Mutating a minibinder against an AtuA-like ferredoxin-fold protein

The target is an AtuA-like ferredoxin-fold domain-containing protein from Pseudomonadota.

Target sequence: MTTMPLHRLAHARTGDKGNRLSVSLIAHDPADWGLLTREVTEARVLALFAHRGASAVRHYLVPQLHAMNFVIEDALEGGSNTALCLGAHGKTLSYLLLGMEIDPDAGKYQPL

Starting binder sequence: RRYYVFIQPVNGPAIVIAEMEGDRIVRILDQNGGLSEAEARERYERIMRENPEARRAQEEAARAAAAGPPRPQIFNVDAGDYIVLFIVQ

The two are predicted to dock like this:
């Protein structure tokens, strides 16, 4: 089973205010929207950001435009190196999401 | 060249999903928030008036739409009580 990083399938941008991070994602190709909705879940995003202190993730879909938005609470409070990441935390955090491993064939697998 | 705006309260589902041309909403994509068309336009204009960073993002999105990029682009602004997305296909 071969996975690929999310950045192959989608473009992402961040917005932040205080301790709140929002990360928006749009499919490069509309044909991949179904895969992205199946694989990039609220639970996976929470798990991905938990080590940075994330306490909650809310997930909002924009299916008409093959996009989604995550609002991540407390994403900037969890690091011992907060000062080191201050100027780049949005960029670092979007790369964390974009590095999520996606199985393009997960829904197509039929075990014996 | 058209593009899209998506306005979501920080703690709730989207209240505006709309098609944009230039600096104006030209069509409401019905289904979210329950706002009338007039209410949605007024909310958008208020957010733009009150949040210069959202206006700048709108201007960037309009320029990207005019350029016709090879891949979709998305612009994200935290406008305090709202998250505002501009989406270029």

All structures and effects described here are computed predictions, plausible but unverified by experiment.

Trial 1. The starting binder, our first running best, takes two mutations: Glu53 to Asp and Asp78 to Glu. Glu53, in helix 2, grazes target Lys17, while Asp78, in strand 4, rests against target Asp16 and Lys17 and forms a salt bridge with Arg20. The pair is predicted to render the binder less potent and is dropped. Asp53 gains a salt bridge to target Lys17, but Glu78 shifts to target Gly18 and the backbone of Asn19. Leaving the original patch may be the cost, though this trial cannot separate the two mutations.

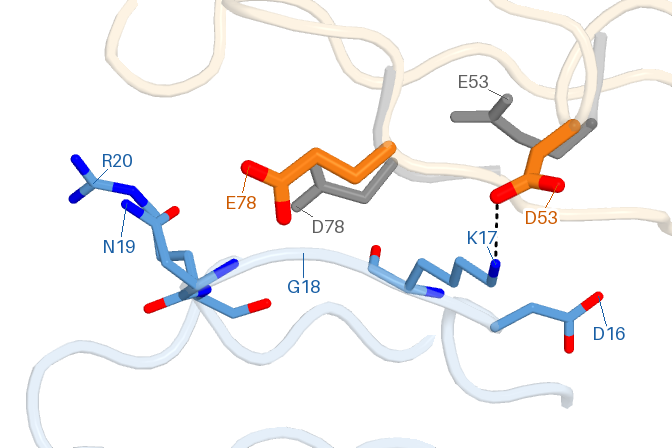
Binder Asp78 to Glu and Glu53 to Asp, with old side chains in gray, new ones in orange, and target Asp16 through Arg20 in blue. Throughout, dashed lines are the polar contacts of just the one model drawn; the discussion ignores those that don't recur across predictions.

Trial 2. Ile74 to Tyr changes a strand 4 residue of the binder that lies against target Arg13, Ser24 and Ile26. This mutation greatly weakens predicted binding. The variant cannot be placed reliably on the target, so its contacts are unknown. The site may have too little room for an aromatic ring.

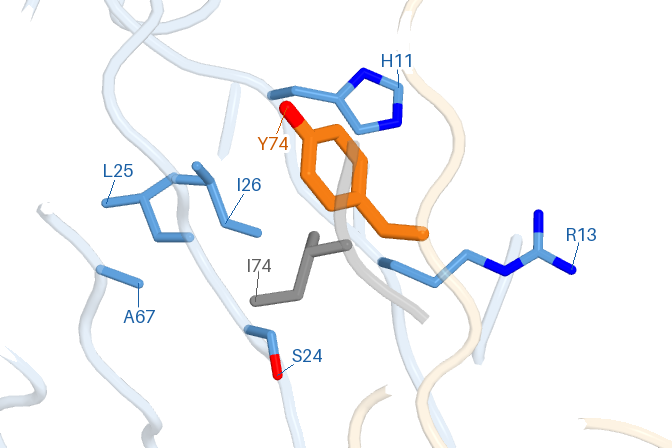
Binder Ile74 to Tyr, with target residues including Arg13, Ser24 and Ile26.

Trial 3. Let's talk about Ile83 to Lys, in binder strand 5, where isoleucine touches target Ser22. It badly hurts modelled binding. No dependable arrangement of the complex emerges, but a long, charged side chain is plausibly a poor substitute for a compact, nonpolar one here.

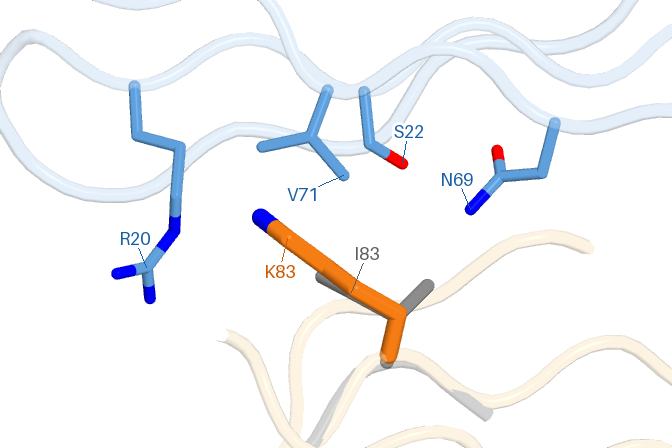
Binder Ile83 to Lys, overlaid on the earlier design's pose, with target Arg20, Ser22, Asn69 and Val71.

Trial 4. Consider Ile83 to Gln, which puts an uncharged polar group at the same contact with target Ser22. It is expected to worsen binding sharply. Gln83 only brushes target Ser22, Asn69 and Val71, and the binder loses packing against target Thr14, Asp16 and His28. Charge alone therefore seems not to be the problem, and the position probably prefers a compact hydrocarbon.

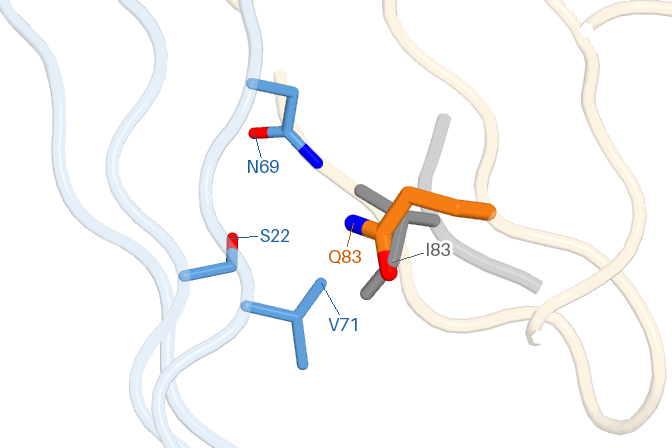
Binder Ile83 to Gln, with target Ser22, Asn69 and Val71.

Trial 5. Asn76 to Tyr replaces a binder strand 4 residue that sits against target Arg13 and Thr14 and hydrogen-bonds to Ser22 and Ser24. Following this mutation, computed binding is greatly reduced. Tyr76 packs only against target Gly15. A small amide can both donate and accept hydrogen bonds close to the backbone, which likely suits the target's serines in a way that tyrosine's distant hydroxyl cannot.

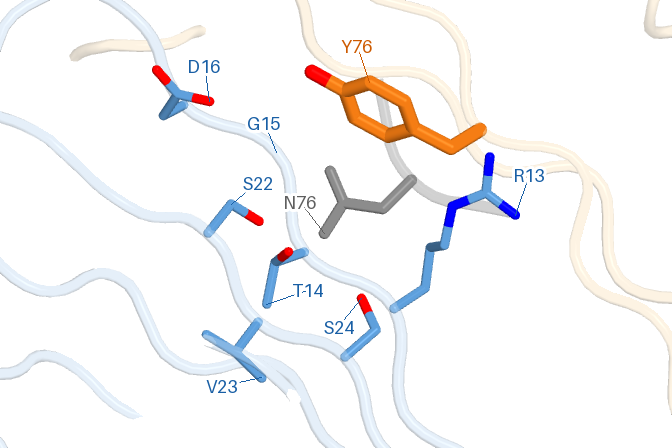
Binder Asn76 to Tyr, with target residues including Arg13, Gly15, Ser22 and Ser24.

Trial 6. Glu53 to Asp now comes alone, at the binder position that grazes target Lys17. It is predicted to leave the binder about as potent as the running best and is not kept. Asp53 makes no lasting contact with the target. Since it seems harmless by itself, the loss in trial 1 probably traces to Asp78 to Glu.

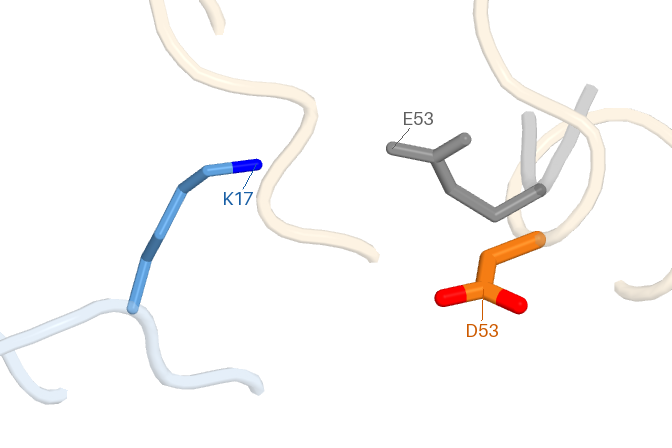
Binder Glu53 to Asp, with target Lys17.

Trial 7. Asn76 to Trp exchanges the binder amide that bonds to target Ser22 and Ser24 for a double ring. This mutation severely weakens predicted binding, and the complex has no trustworthy structure. As with tyrosine, the likely trouble is a bulky aromatic group where short hydrogen bonds fit.

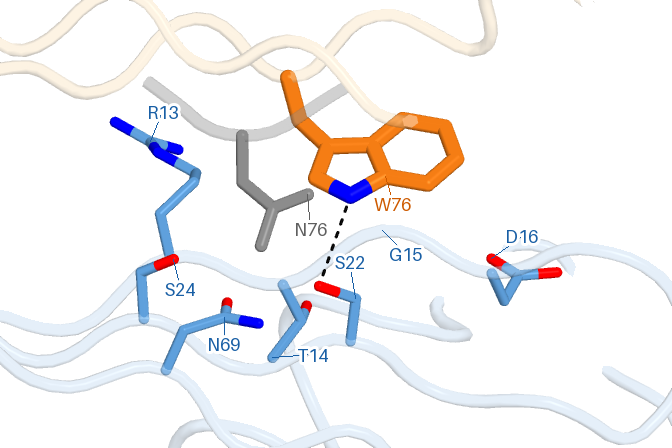
Binder Asn76 to Trp, with target residues including Arg13, Thr14, Ser22 and Ser24.

Trial 8. Let's talk about two binder loop mutations, Val10 to Glu and Pro72 to Leu. Val10 touches target Arg20, and Pro72 lies against target Ile26 and His28. Together they badly hurt modelled binding. Glu10 forms a salt bridge with target Arg20, and Leu72 trades target His28 for His11. Binder Arg71 also leaves His28, while binder Gly80 and Gln89 lose hydrogen bonds. These losses may outweigh the new charge pair, but neither mutation can be singled out.

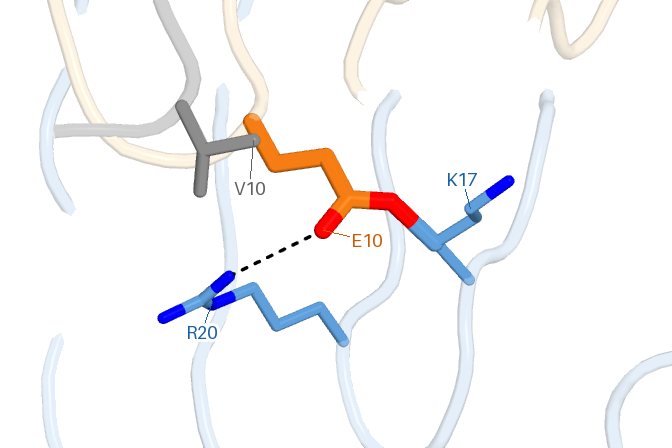
Binder Val10 to Glu, with target Lys17 and Arg20.

Trial 9. Consider Ala57 to Glu, which alters a binder helix 2 position with no stable target contact. It is expected to improve binding, and the variant becomes the running best. Glu57 has no stable contact either, although binder Ile74 gives up packing on target Arg13 and gains packing and a backbone hydrogen bond with His11. The contacts offer no direct explanation, but longer-range attraction to the target's positive side chains is one possibility.

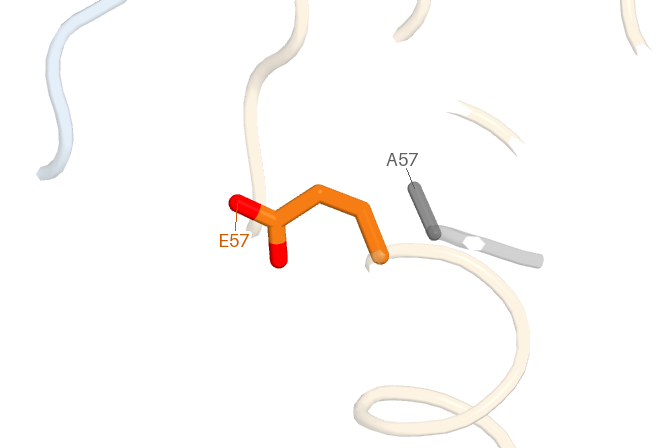
Binder Ala57 to Glu, with no target residue near enough to draw.

Trial 10. Phe6 to Met changes a binder strand 1 residue that leans on target Val62. Following this mutation, computed binding is enhanced, and Met6 joins Glu57 in the running best. Met6 still meets Val62. Elsewhere, binder Asp30 gains a hydrogen bond to target Gln64 and binder Ile74 reaches target Ala12, while binder Asn76 loses a bond to target Asn69. Flexible methionine may preserve the nonpolar contact while letting the surfaces settle together.

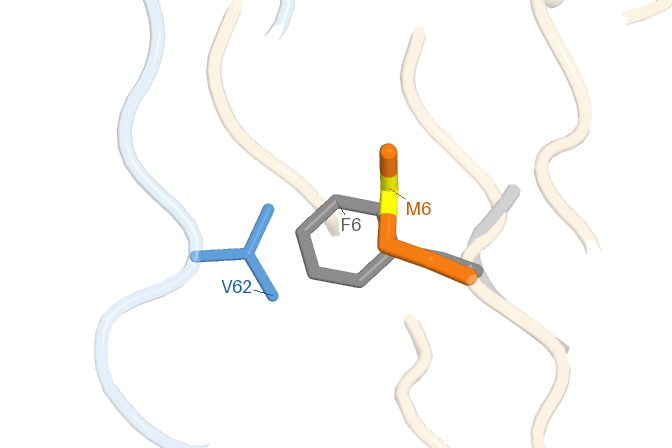
Binder Phe6 to Met, with target Val62.

Trial 11. Ala14 to Pro falls in a binder loop, where alanine has no persistent contact with the target. It is predicted to render the binder less potent than the running best and is set aside. Pro14 makes no persistent contact either, so the contacts do not explain the loss. Proline's restriction of the backbone may play a part.

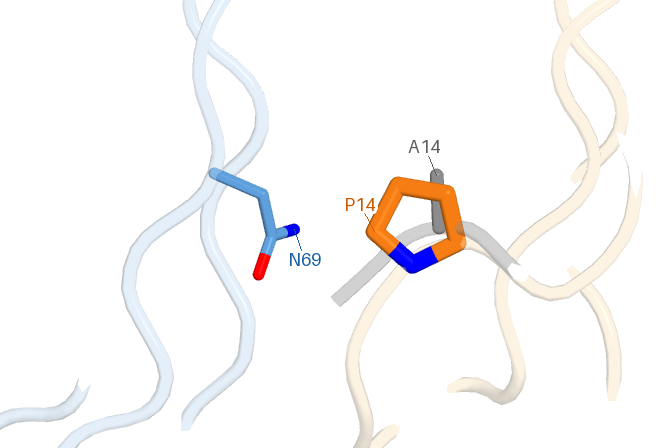
Binder Ala14 to Pro, with the old binder overlaid on the new pose and target Asn69 drawn.

Trial 12. Gln8 to Ser and Ile74 to Leu come together. Binder Gln8, in strand 1, touches target Tyr60 and hydrogen-bonds to Asn69, while Ile74 covers target His11, Ala12, Ser24, Leu25 and Ile26. The pair greatly weakens predicted binding. Ser8 holds no contact, probably because it is too short. Leu74 keeps the same packing partners, but its backbone hydrogen bond moves from target His11 to Arg13. Either change could be responsible.

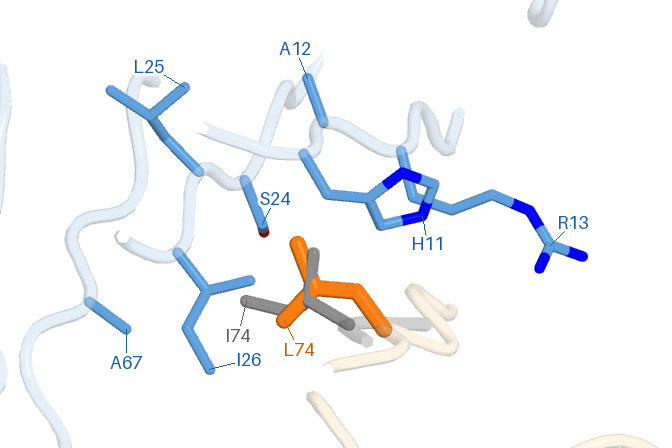
Binder Ile74 to Leu, with target residues including His11, Arg13, Ser24 and Ile26.

Trial 13. Let's talk about Asp78 to Phe, at the binder position that touches target Asp16 and Lys17 and pairs with Arg20. It hardly changes modelled binding, so the running best stands. Phe78 spreads over target Gly15, Asp16, Lys17, Arg20, Leu21 and Ser22, while binder Asn76 swaps its hydrogen bond to target Ser22 for one to the backbone of Arg13. Broader packing seems to make up for the lost salt bridge.

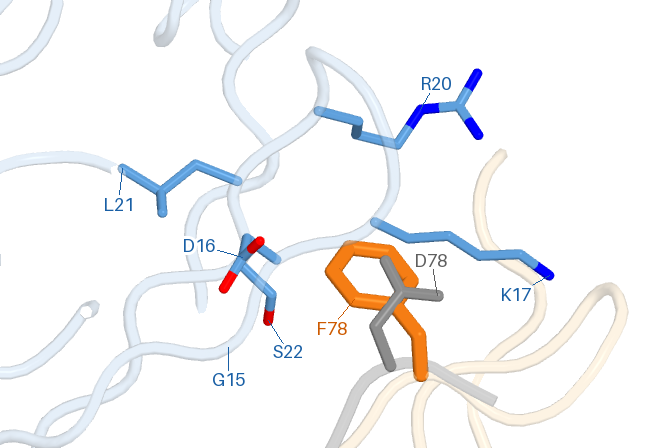
Binder Asp78 to Phe, with target Gly15, Asp16, Lys17, Arg20, Leu21 and Ser22.

Trial 14. Consider Ile74 to Met with Leu85 to Phe. Binder Ile74 spans the target strands carrying His11 and Ile26, and Leu85, in strand 5, meets target Ser24 and Asn69. The combination is expected to worsen binding sharply. Met74 retains only target Ser24 and Ile26, Phe85 retains only Ser24, and binder Asn76 loses its hydrogen bond to that serine. The new shapes may disturb a close fit around it, though their separate roles are unknown.

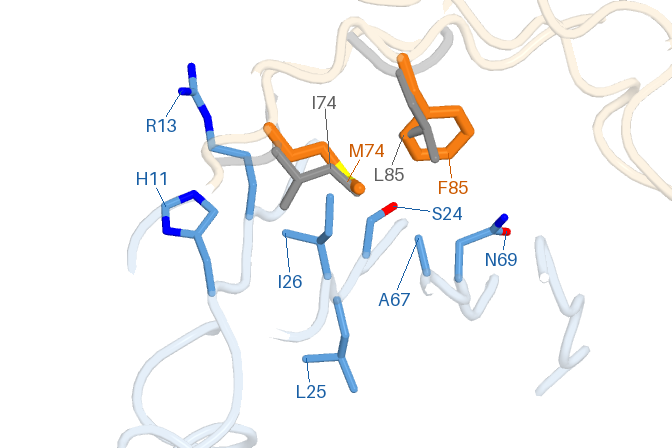
Binder Ile74 to Met and Leu85 to Phe, with target residues including His11, Ser24, Ile26 and Asn69.

Trial 15. Ile83 to Val trims one carbon from the binder side chain that touches target Ser22. Following this mutation, computed binding is essentially unaltered, and isoleucine stays. Val83 keeps the same contact. Set beside lysine and glutamine, this suggests that a branched, nonpolar side chain matters more here than its exact size.

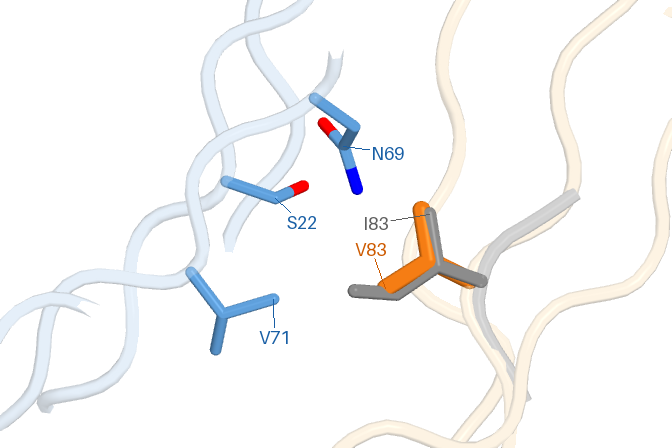
Binder Ile83 to Val, with target Ser22, Asn69 and Val71.

Trial 16. Asn76 to Asp and Leu85 to Pro alter neighboring binder strands. Asn76 hydrogen-bonds to target Ser22 and Ser24, and Leu85 rests on target Ser24 and Asn69. The pair is predicted to render the binder far less potent. Both new residues merely skim the target. Aspartate lacks the amide's hydrogen-bond donor and proline tends to disrupt strands, so either could account for the loss.

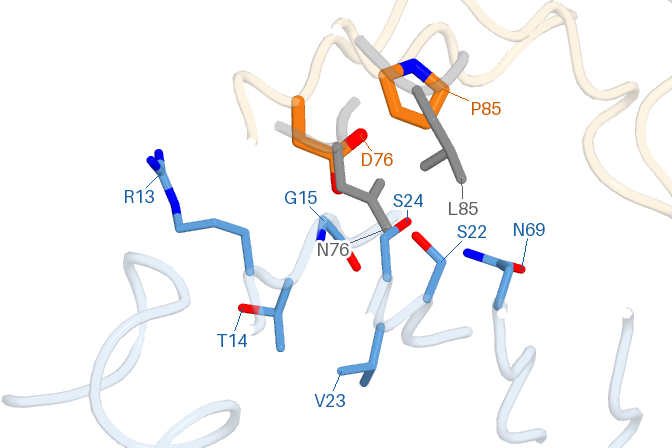
Binder Asn76 to Asp and Leu85 to Pro, with target residues including Arg13, Ser22, Ser24 and Asn69.

Trial 17. Ala14 to Pro and Asp78 to Phe are now combined. Binder Ala14 has no regular target partner, and Asp78 contacts target Asp16, Lys17 and Arg20. The pair strengthens predicted binding, and both enter the running best. Phe78 again covers its broad patch, and Pro14 lightly touches target Tyr60 and Leu61. Binder Ile17 gains contact with target Val62, and binder Asn76 adds a hydrogen bond to the backbone of target Ser22. Alone, the proline is unfavorable and the phenylalanine neutral, so the benefit appears to need both, perhaps through a small shift in how the binder sits.

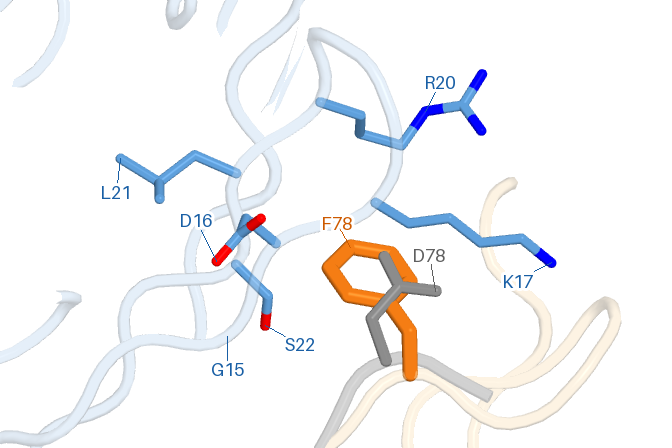
Binder Asp78 to Phe, beside target Gly15 through Lys17 and Arg20 through Ser22.

Trial 18. Let's talk about Ile87 to Asp, in binder strand 5, where isoleucine nestles against target Leu65. It badly hurts modelled binding. Asp87 touches target Ile26 instead, and binder Arg71 and Pro72 lose their packing against target His28. A carboxylate is costly to strip of water, which probably makes it a poor match for these nonpolar neighbors.

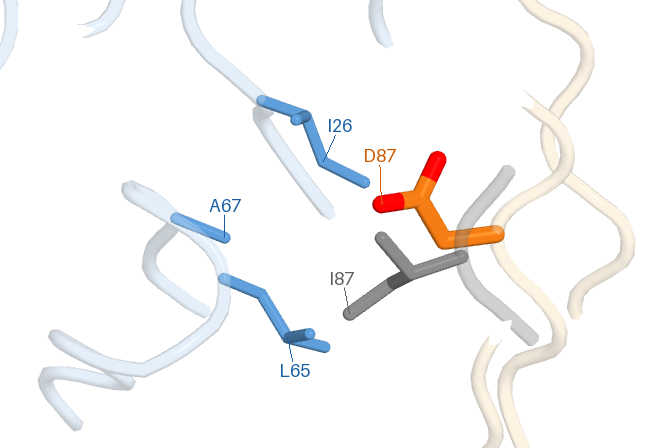
Binder Ile87 to Asp, with target Ile26, Leu65 and Ala67.

Trial 19. Consider Val10 to Tyr, which enlarges a binder loop residue that touches target Arg20 and hydrogen-bonds through its backbone to target Arg58. It is expected to leave binding about the same and is not kept. Tyr10 preserves both contacts, and binder Gly12 adds a backbone hydrogen bond to target Tyr60. The loop seems to have room for the ring but little use for it.

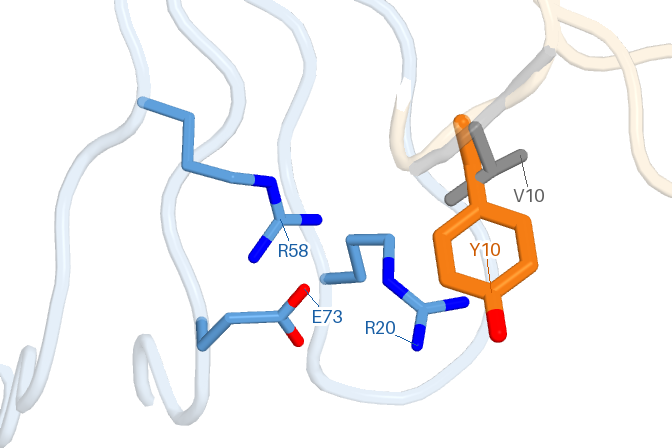
Binder Val10 to Tyr, with target Arg20, Arg58 and Glu73.

The overall best design comes from trial 17 and carries Phe6 to Met, Ala14 to Pro, Ala57 to Glu and Asp78 to Phe. It is predicted to bind far better than the starting binder, and its interface is modelled with confidence.

Final binder sequence: RRYYVMIQPVNGPPIVIAEMEGDRIVRILDQNGGLSEAEARERYERIMRENPEARREQEEAARAAAAGPPRPQIFNVFAGDYIVLFIVQ

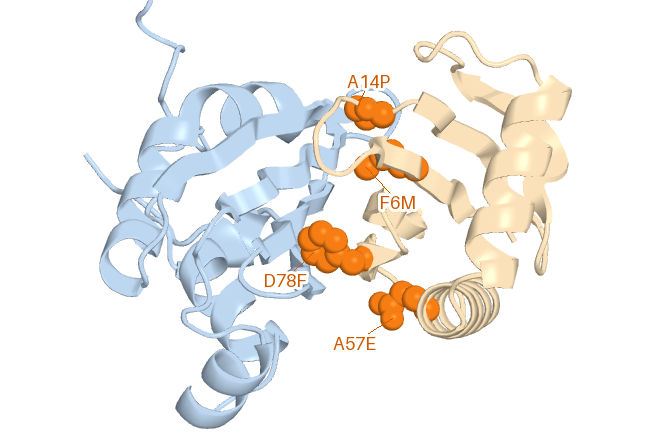
The whole final complex, with the target in pale blue, the binder in pale orange, and side chains that differ from the start as orange spheres.

Against this target, the predictions favor a close fit along binder strands 4 and 5. Position 74 suits isoleucine, which spans target His11 to Arg13 and Ser24 to Ile26, and position 76 suits asparagine, which hydrogen-bonds to target Ser22 and Ser24. Strand 5 does best with aliphatic side chains: isoleucine or valine at 83, isoleucine at 87 against target Leu65, and probably leucine at 85, although that position is changed only in paired mutations.

Around this core, the predictions favor binder Met6 against target Val62, and Phe78 across target Gly15 to Lys17 and Arg20 to Ser22 when binder Pro14 accompanies it. They also favor binder Glu57, which forms a salt bridge with target Arg13 in the final model. Binder Gln8 and Pro72 seem worth keeping, again on the evidence of paired mutations, while positions 10 and 53 tolerate tyrosine and aspartate respectively.

The predictions argue against large aromatic rings at binder positions 74 and 76, long polar or charged side chains at 83, a negative charge at 87, and probably glutamate at 78. They favor preserving the core's packing and hydrogen bonds over adding a salt bridge at the expense of existing contacts.